# Minibinder design against a DUF2789 domain-containing protein

The target is a DUF2789 domain-containing protein from Gammaproteobacteria.

Target sequence: MDTHNHNMMNLFNQLGLKSDEEAITEFITLHPLGDNILLVNAPFWSDAQRHFLSESLQTDGDWTEIIDQLDAQLRANYRR

Starting binder sequence: SLSKEEQKKLLRKRIKELKKIIDKYEALFNKYEALKIAGDEEKAEEVAKQRKGVDLVEYRRARRAAKRELKALD

Structure prediction before any mutation:
Amino acid sequence: MDTHNHNMMNLFNQLGLKSDEEAITEFITLHPLGDNILLVNAPFWSDAQRHFLSESLQTDGDWTEIIDQLDAQLRANYRR
Amino acid sequence: SLSKEEQKKLLRKRIKELKKIIDKYEALFNKYEALKIAGDEEKAEEVAKQRKGVDLVEYRRARRAAKRELKALD
């Protein structure tokens, strides 16, 4: 069963971030991602967070769909 | 209409092709960042032109969709 809010909450929890709906919205609002940078290279990740994201995408793991959803949401906010 | 095995073969080929595209453009994104860090703005712009309009998320979505389709044929 796939619900976007629960999957995003689980991703944020896995990243060690506050994972309630308000915290997720705030994170996305505060961290716009420009067109010229890969998600995994964004400056706001810790080294551990960056490694997790990079490995997940490289191995096409269980998290890839929700990571790509976060990528899209951060970029959409950049263009506001 | 194509047999199950023929459909699987085409999907495996598409999954491989999409990975090559993804790897190529990821490398261009990383090269852009390295050039920006080095202060070489002119070369960074040349690399950005090579990847202009590319949406890596959409390529990754297509590859995941093909992988799900392949698994469904099992």

All structures and binding effects described here are computed, and none has been measured.

## Round 1: L56K+R63Y

In the starting binder, Leu56 on helix 3 grazes target Leu38, while Arg63 on the same helix forms a salt bridge with target Asp60. L56K+R63Y is predicted to be very harmful, so the starting design remains the parent sequence. The variant has no reliable bound arrangement. Losing the salt bridge or placing a charge beside a hydrophobic side chain could each be responsible.

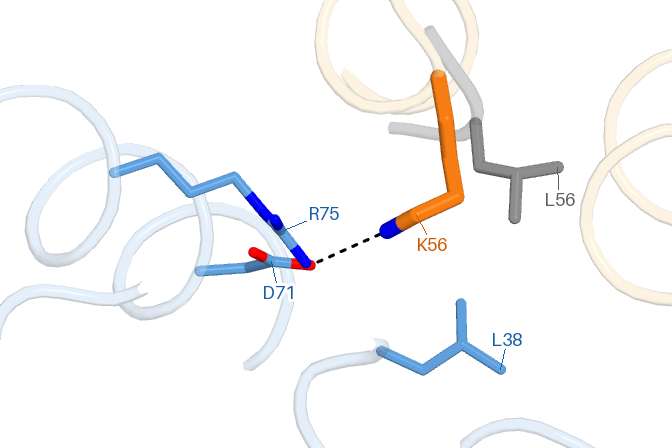
L56K with target Leu38, Asp71 and Arg75, showing the old side chain in gray, the new one in orange and the target residues in blue. These views use one predicted model apiece and draw its polar contacts as dashes; only those that persist from model to model count as bonds in the text.

## Round 2: R51Y+K67R

The binder's loop residue Arg51 lies against target Asn36 and hydrogen bonds to it, and Lys67 on binder helix 3 forms a salt bridge with target Asp60. With R51Y+K67R, predicted affinity is higher, and both mutations enter the parent sequence. Tyr51 keeps a hydrogen bond to Asn36, and Arg67 keeps both the charge pairing and the packing with Asp60. Such similar contacts do not explain the gain or show which mutation supplies it.

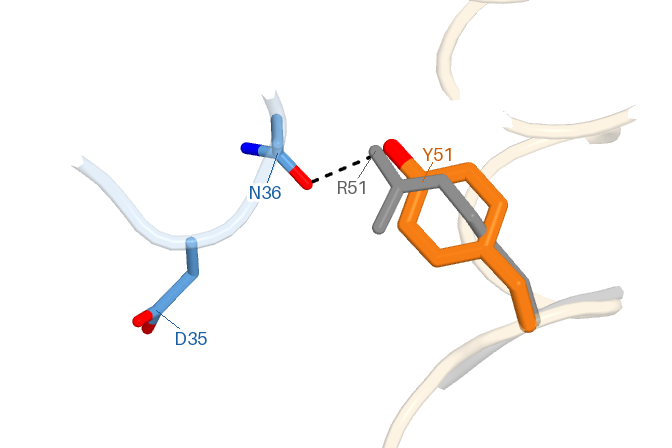
R51Y with target Asp35 and Asn36.

## Round 3: A48S

A48S adds a hydroxyl to Ala48 on binder helix 2, which has only slight contact with target Asn36. The mutation is predicted to be harmless but brings no gain and is not kept. Serine is just as marginal a contact, so its hydroxyl apparently finds no useful partner.

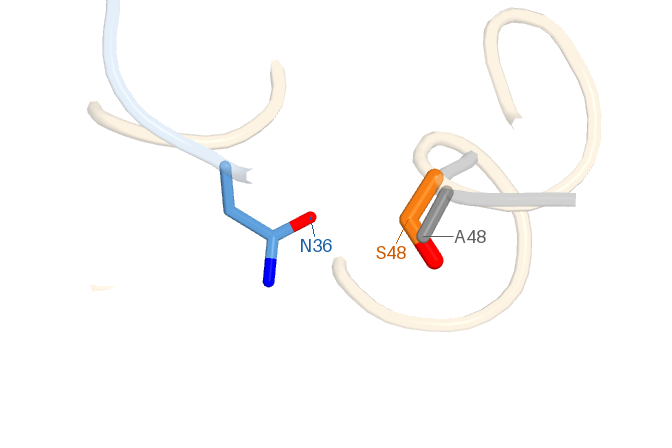
A48S beside target Asn36.

## Round 4: E26I

Glu26 on binder helix 1 rests against target Leu38, and E26I makes it hydrophobic. Computed binding is essentially unchanged, and the parent sequence stands. Although isoleucine suits a leucine neighbor chemically, it only brushes Leu38 and probably buries little surface.

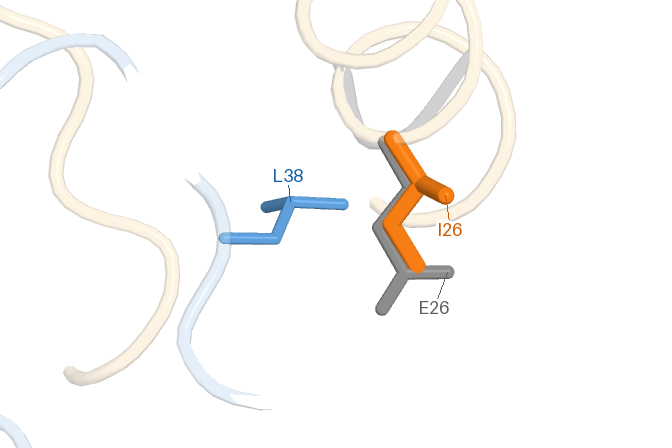
E26I beside target Leu38.

## Round 5: K52S+G53A

K52S+G53A changes binder Lys52 in the loop and Gly53 at the start of helix 3, neither of which has a consistent target contact. The pair is predicted to weaken binding and is dropped. Ala53 now meets target Arg75, and binder Phe29 and Tyr51 gain packing against target Ile37 and Asn36, respectively. These added contacts do not account for the loss. The turn may need glycine's flexibility, or removing a positive charge may be costly near an acidic surface.

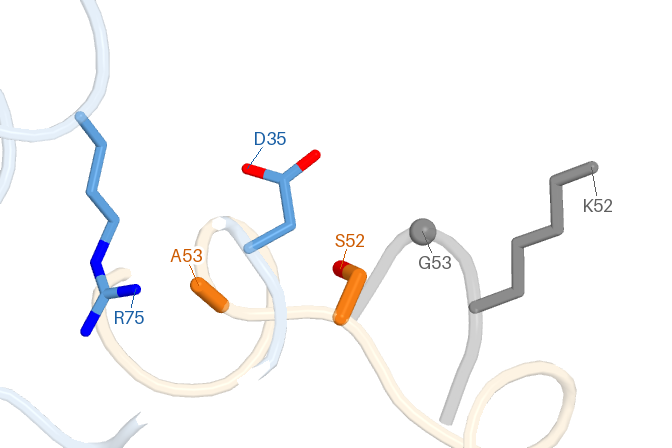
K52S+G53A with target Asp35 and Arg75, the old binder superimposed on the new pose.

## Round 6: R64K

Arg64 on binder helix 3 lies across target Thr64 and Glu65 and forms a salt bridge with target Asp68. Predicted affinity is much lower with R64K, so the parent sequence keeps arginine. No dependable complex emerges for the variant. Because lysine preserves the charge, this site probably needs arginine's longer reach or its flat guanidinium group, which can donate several hydrogen bonds at once.

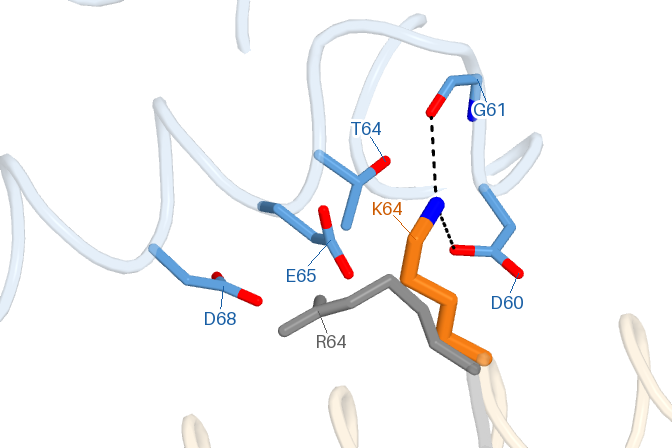
R64K with target Asp60, Gly61, Thr64, Glu65 and Asp68.

## Round 7: E33M+G53A

Glu33 on binder helix 1 hydrogen bonds to target Asn41, while binder Gly53 has no regular partner. E33M+G53A is predicted to be severely damaging and is discarded. The variant cannot be placed on the target with confidence. Methionine would give up the polar contact and alanine may restrict the turn, but neither mutation is tested alone here.

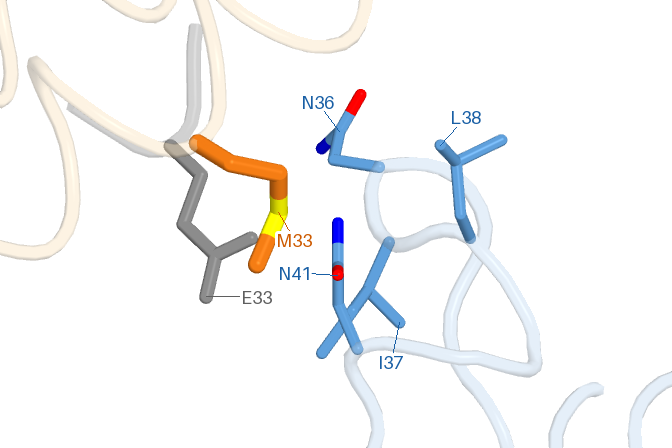
E33M with target Asn36, Ile37, Leu38 and Asn41, the variant superimposed on the earlier design's pose.

## Round 8: F29G

F29G removes the side chain of Phe29 on binder helix 1, which sits against target Asn36 and Leu38. Computed binding goes up, and the mutation joins the parent sequence. Gly29 only skims target Leu38 and Asn41. Binder Tyr51 now rests against target Asn36 and shifts its hydrogen bond to that residue's backbone, while binder Glu33 loses its hydrogen bond to Asn41. Glycine usually destabilizes a helix, but removing the bulky ring may let the target loop settle more comfortably against the binder.

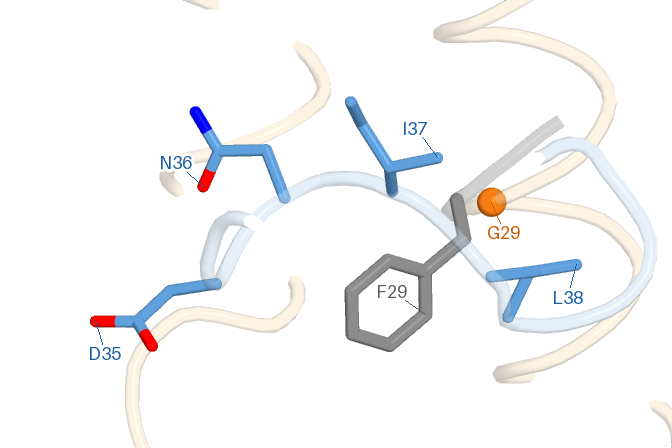
F29G with target Asp35, Asn36, Ile37 and Leu38.

## Round 9: V54R

Val54, near the start of binder helix 3, makes no lasting contact with the target. V54R is predicted to strengthen binding greatly and is carried forward. Arg54 forms a salt bridge with target Asp35. The backbones of binder Ala48 and Tyr51 also gain hydrogen bonds to target Asn36, and binder Gly53 bonds backbone to backbone with Asp35. Farther along, binder Arg63 loses its salt bridge and packing with target Asp60. The new charge pair plausibly anchors the target loop where the backbone bonds can form.

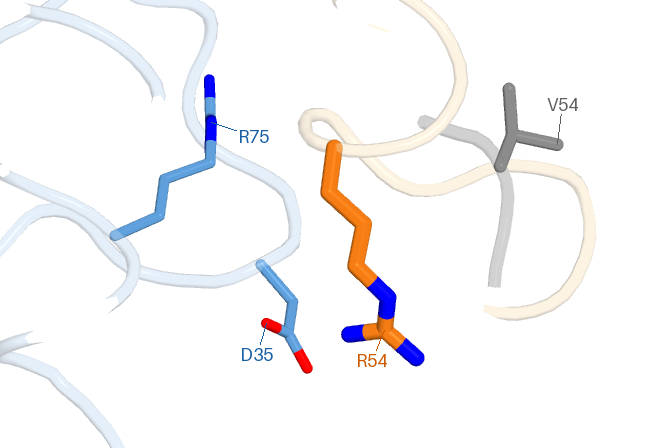
V54R with target Asp35 and Arg75, the old binder superimposed on the new pose.

## Round 10: L56A

L56A shortens binder Leu56, which lightly contacts target Leu38. Predicted affinity is lower, and leucine stays. Ala56 still grazes Leu38, but contacts shift along binder helix 1. Glu26 meets target Gln58, and Tyr32 and the Gly29 backbone engage target Asn41. Meanwhile, binder Asn30 loses its hydrogen bond to Asn41, and binder Tyr32 and Glu33 lose their packing against target Asn36 and Asn41, respectively. Leucine's bulk may therefore matter indirectly, by holding the binder's helices in position.

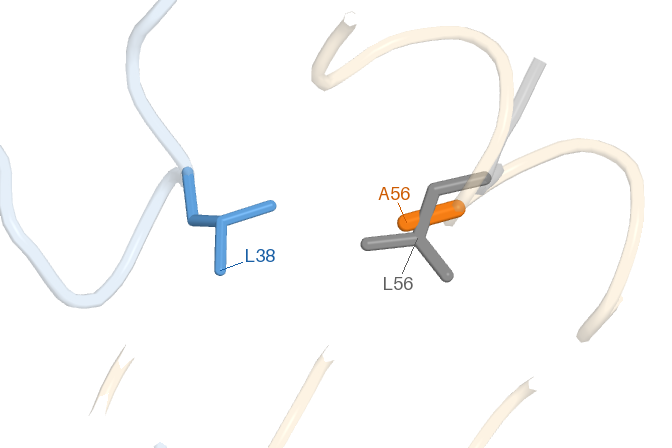
L56A beside target Leu38.

## Round 11: E26Y

E26Y puts an aromatic ring in place of binder Glu26, which now only brushes target Leu38. The mutation is predicted to be tolerated, with no clear benefit, and is not adopted. Tyrosine reaches toward target Leu38 and Leu57, but both contacts seem too glancing to matter.

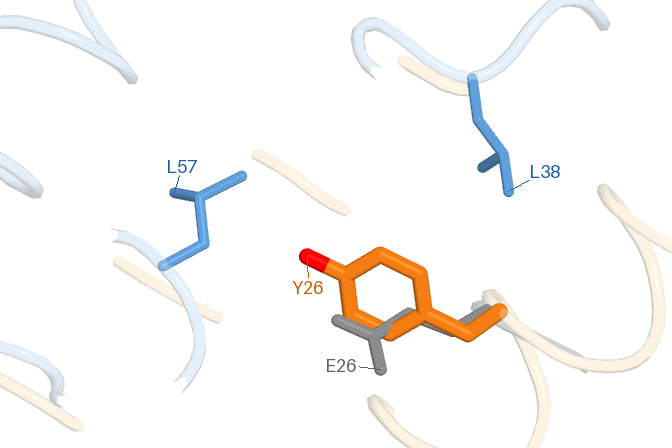
E26Y with target Leu38 and Leu57.

## Round 12: A48M+R60I

Binder Ala48 sits against target Asn36 and hydrogen bonds to it through its own backbone. Arg60 on binder helix 3 lies against target Leu57 and Asp68, forming a salt bridge with the latter. With A48M+R60I, computed binding goes down sharply, leaving the parent sequence as it is. The variant's position on the target is uncertain. Isoleucine cannot replace the salt bridge, and methionine may crowd Asn36, but the two effects cannot be separated.

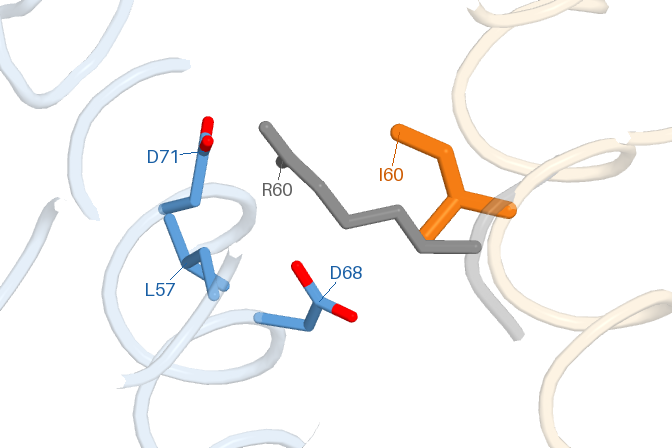
R60I with target Leu57, Asp68 and Asp71, the variant superimposed on the earlier design's pose.

## Round 13: G53L

G53L adds a large side chain to binder Gly53, whose backbone hydrogen bonds to that of target Asp35. The mutation is predicted to be harmful and is not kept. Leu53 preserves the bond and adds packing against target Asp35, Asn36, Ile37, Leu38 and Arg75, so lost contacts are not the explanation. A side chain here may strain the turn or crowd the partly polar surface opposite.

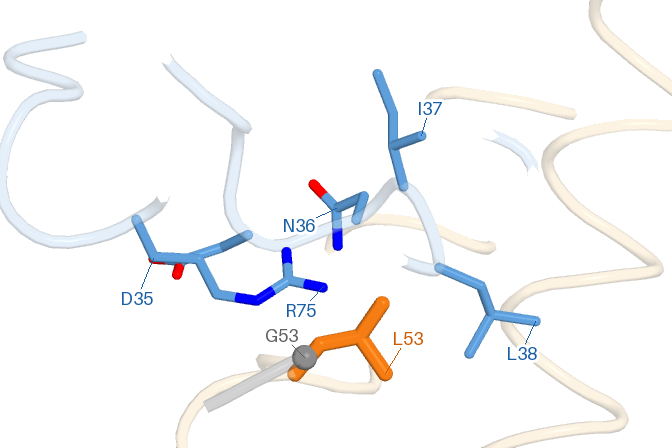
G53L with target Asp35, Asn36, Ile37, Leu38 and Arg75.

## Round 14: E26V

E26V places a short, branched side chain at binder Glu26, on the fringe of target Leu38. Predicted affinity is about the same, and the parent sequence retains glutamate. Valine also makes only faint contact with Leu38. With isoleucine and tyrosine equally neutral, this position appears to lie outside the important part of the interface.

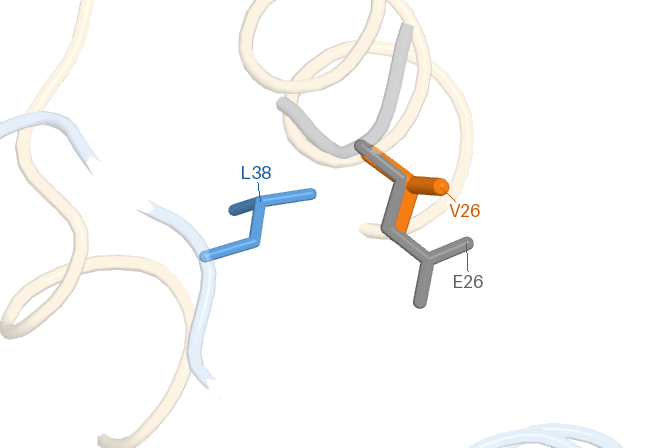
E26V beside target Leu38.

## Round 15: R63N

R63N removes the charge of binder Arg63, now only loosely in touch with target Leu57 and Asp60. Computed binding holds steady, and the mutation is not carried forward. Asn63 has no persistent target contact, and binder Arg67 loses its packing against Asp60 while keeping the salt bridge. Arg63 seems dispensable in this parent sequence, probably because its own salt bridge is already gone.

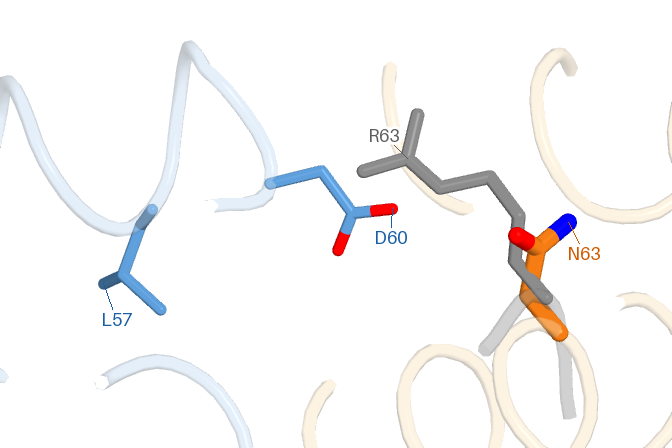
R63N with target Leu57 and Asp60.

## Round 16: G29H+R68H

Binder Gly29 skims target Leu38 and Asn41, and Arg68 on binder helix 3 forms a salt bridge with target Glu65. G29H+R68H is predicted to weaken binding greatly, and neither mutation is kept. No trustworthy bound structure is obtained. His29 may refill the space opened by F29G, while the shorter, mostly neutral His68 is a poor partner for glutamate. Either or both could cause the loss.

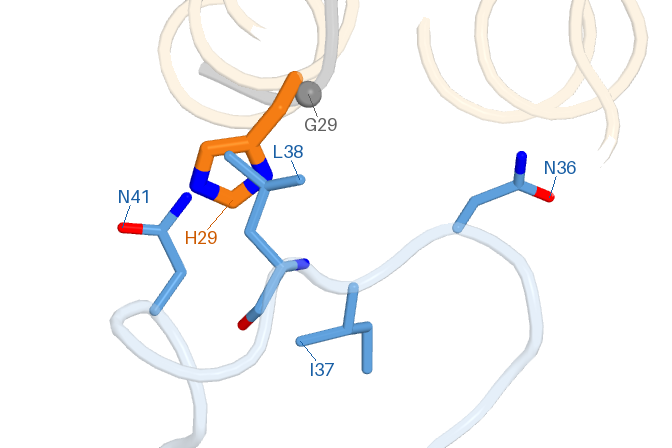
G29H with target Asn36, Ile37, Leu38 and Asn41, the variant superimposed on the earlier design's pose.

## Round 17: R54I

R54I replaces binder Arg54, the salt-bridge partner of target Asp35, with a branched hydrophobic residue. It is predicted to be highly damaging, so arginine stays. Ile54 has no stable target contact, and the backbone hydrogen bonds from binder Ala48, Tyr51 and Gly53 to target Asn36 and Asp35 disappear. Isoleucine thus behaves like the original valine, supporting the inference that the salt bridge holds this network together.

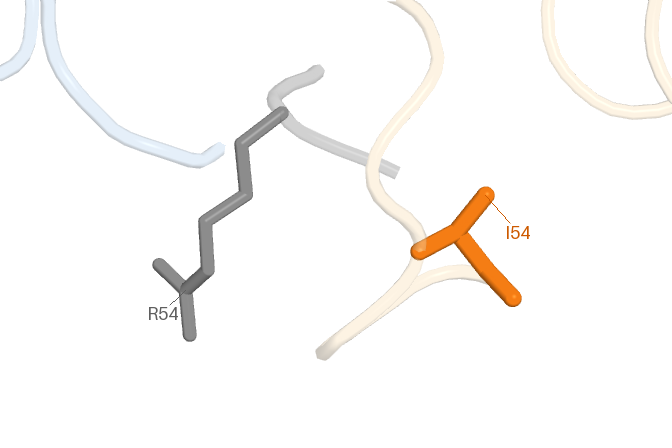
R54I with the old binder superimposed on the new pose and no target residue near enough to draw.

## Final design

The best design is the parent sequence established in round 9, carrying F29G+R51Y+V54R+K67R. Its predicted affinity is much higher than that of the starting binder, and its interface is modelled with confidence.

Final binder sequence: SLSKEEQKKLLRKRIKELKKIIDKYEALGNKYEALKIAGDEEKAEEVAKQYKGRDLVEYRRARRAARRELKALD

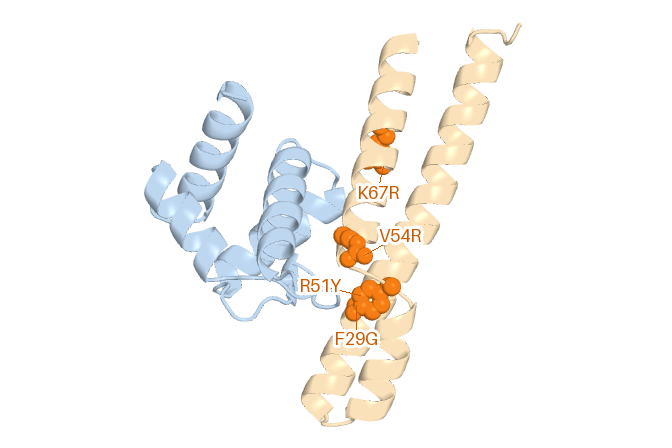
The whole final complex, with the target in pale blue, the binder in pale orange and the side chains that differ from the start as orange spheres.

## What this target wants from a binder

The predictions favor arginines along binder helix 3, facing the target's acidic residues: Arg54 to target Asp35, Arg60 and Arg64 to target Asp68, Arg67 to target Asp60, and Arg68 to target Glu65. The evidence is clearest at binder positions 54 and 64, and at 64 even lysine is a poor substitute. Positions 60, 67 and 68 are tested only in paired mutations. Binder Val57 adds packing against target Asp68 and Asp71.

Around the target loop from Asp35 to Leu38, the predictions favor a close backbone fit, with glycine at binder positions 29 and 53. Binder Ala48 and Tyr51 hydrogen bond to target Asn36, with binder Tyr32 alongside, while the binder's polar Asn30 and Glu33 meet target Asn41. Leucine is preferred at binder position 56 despite little direct contact. Position 26 accepts varied side chains, and position 63 accepts asparagine in the final design.

The predictions argue against removing the anchoring arginines, shrinking binder Leu56, or adding bulk at binder positions 29 and 53, even when that bulk creates more contacts.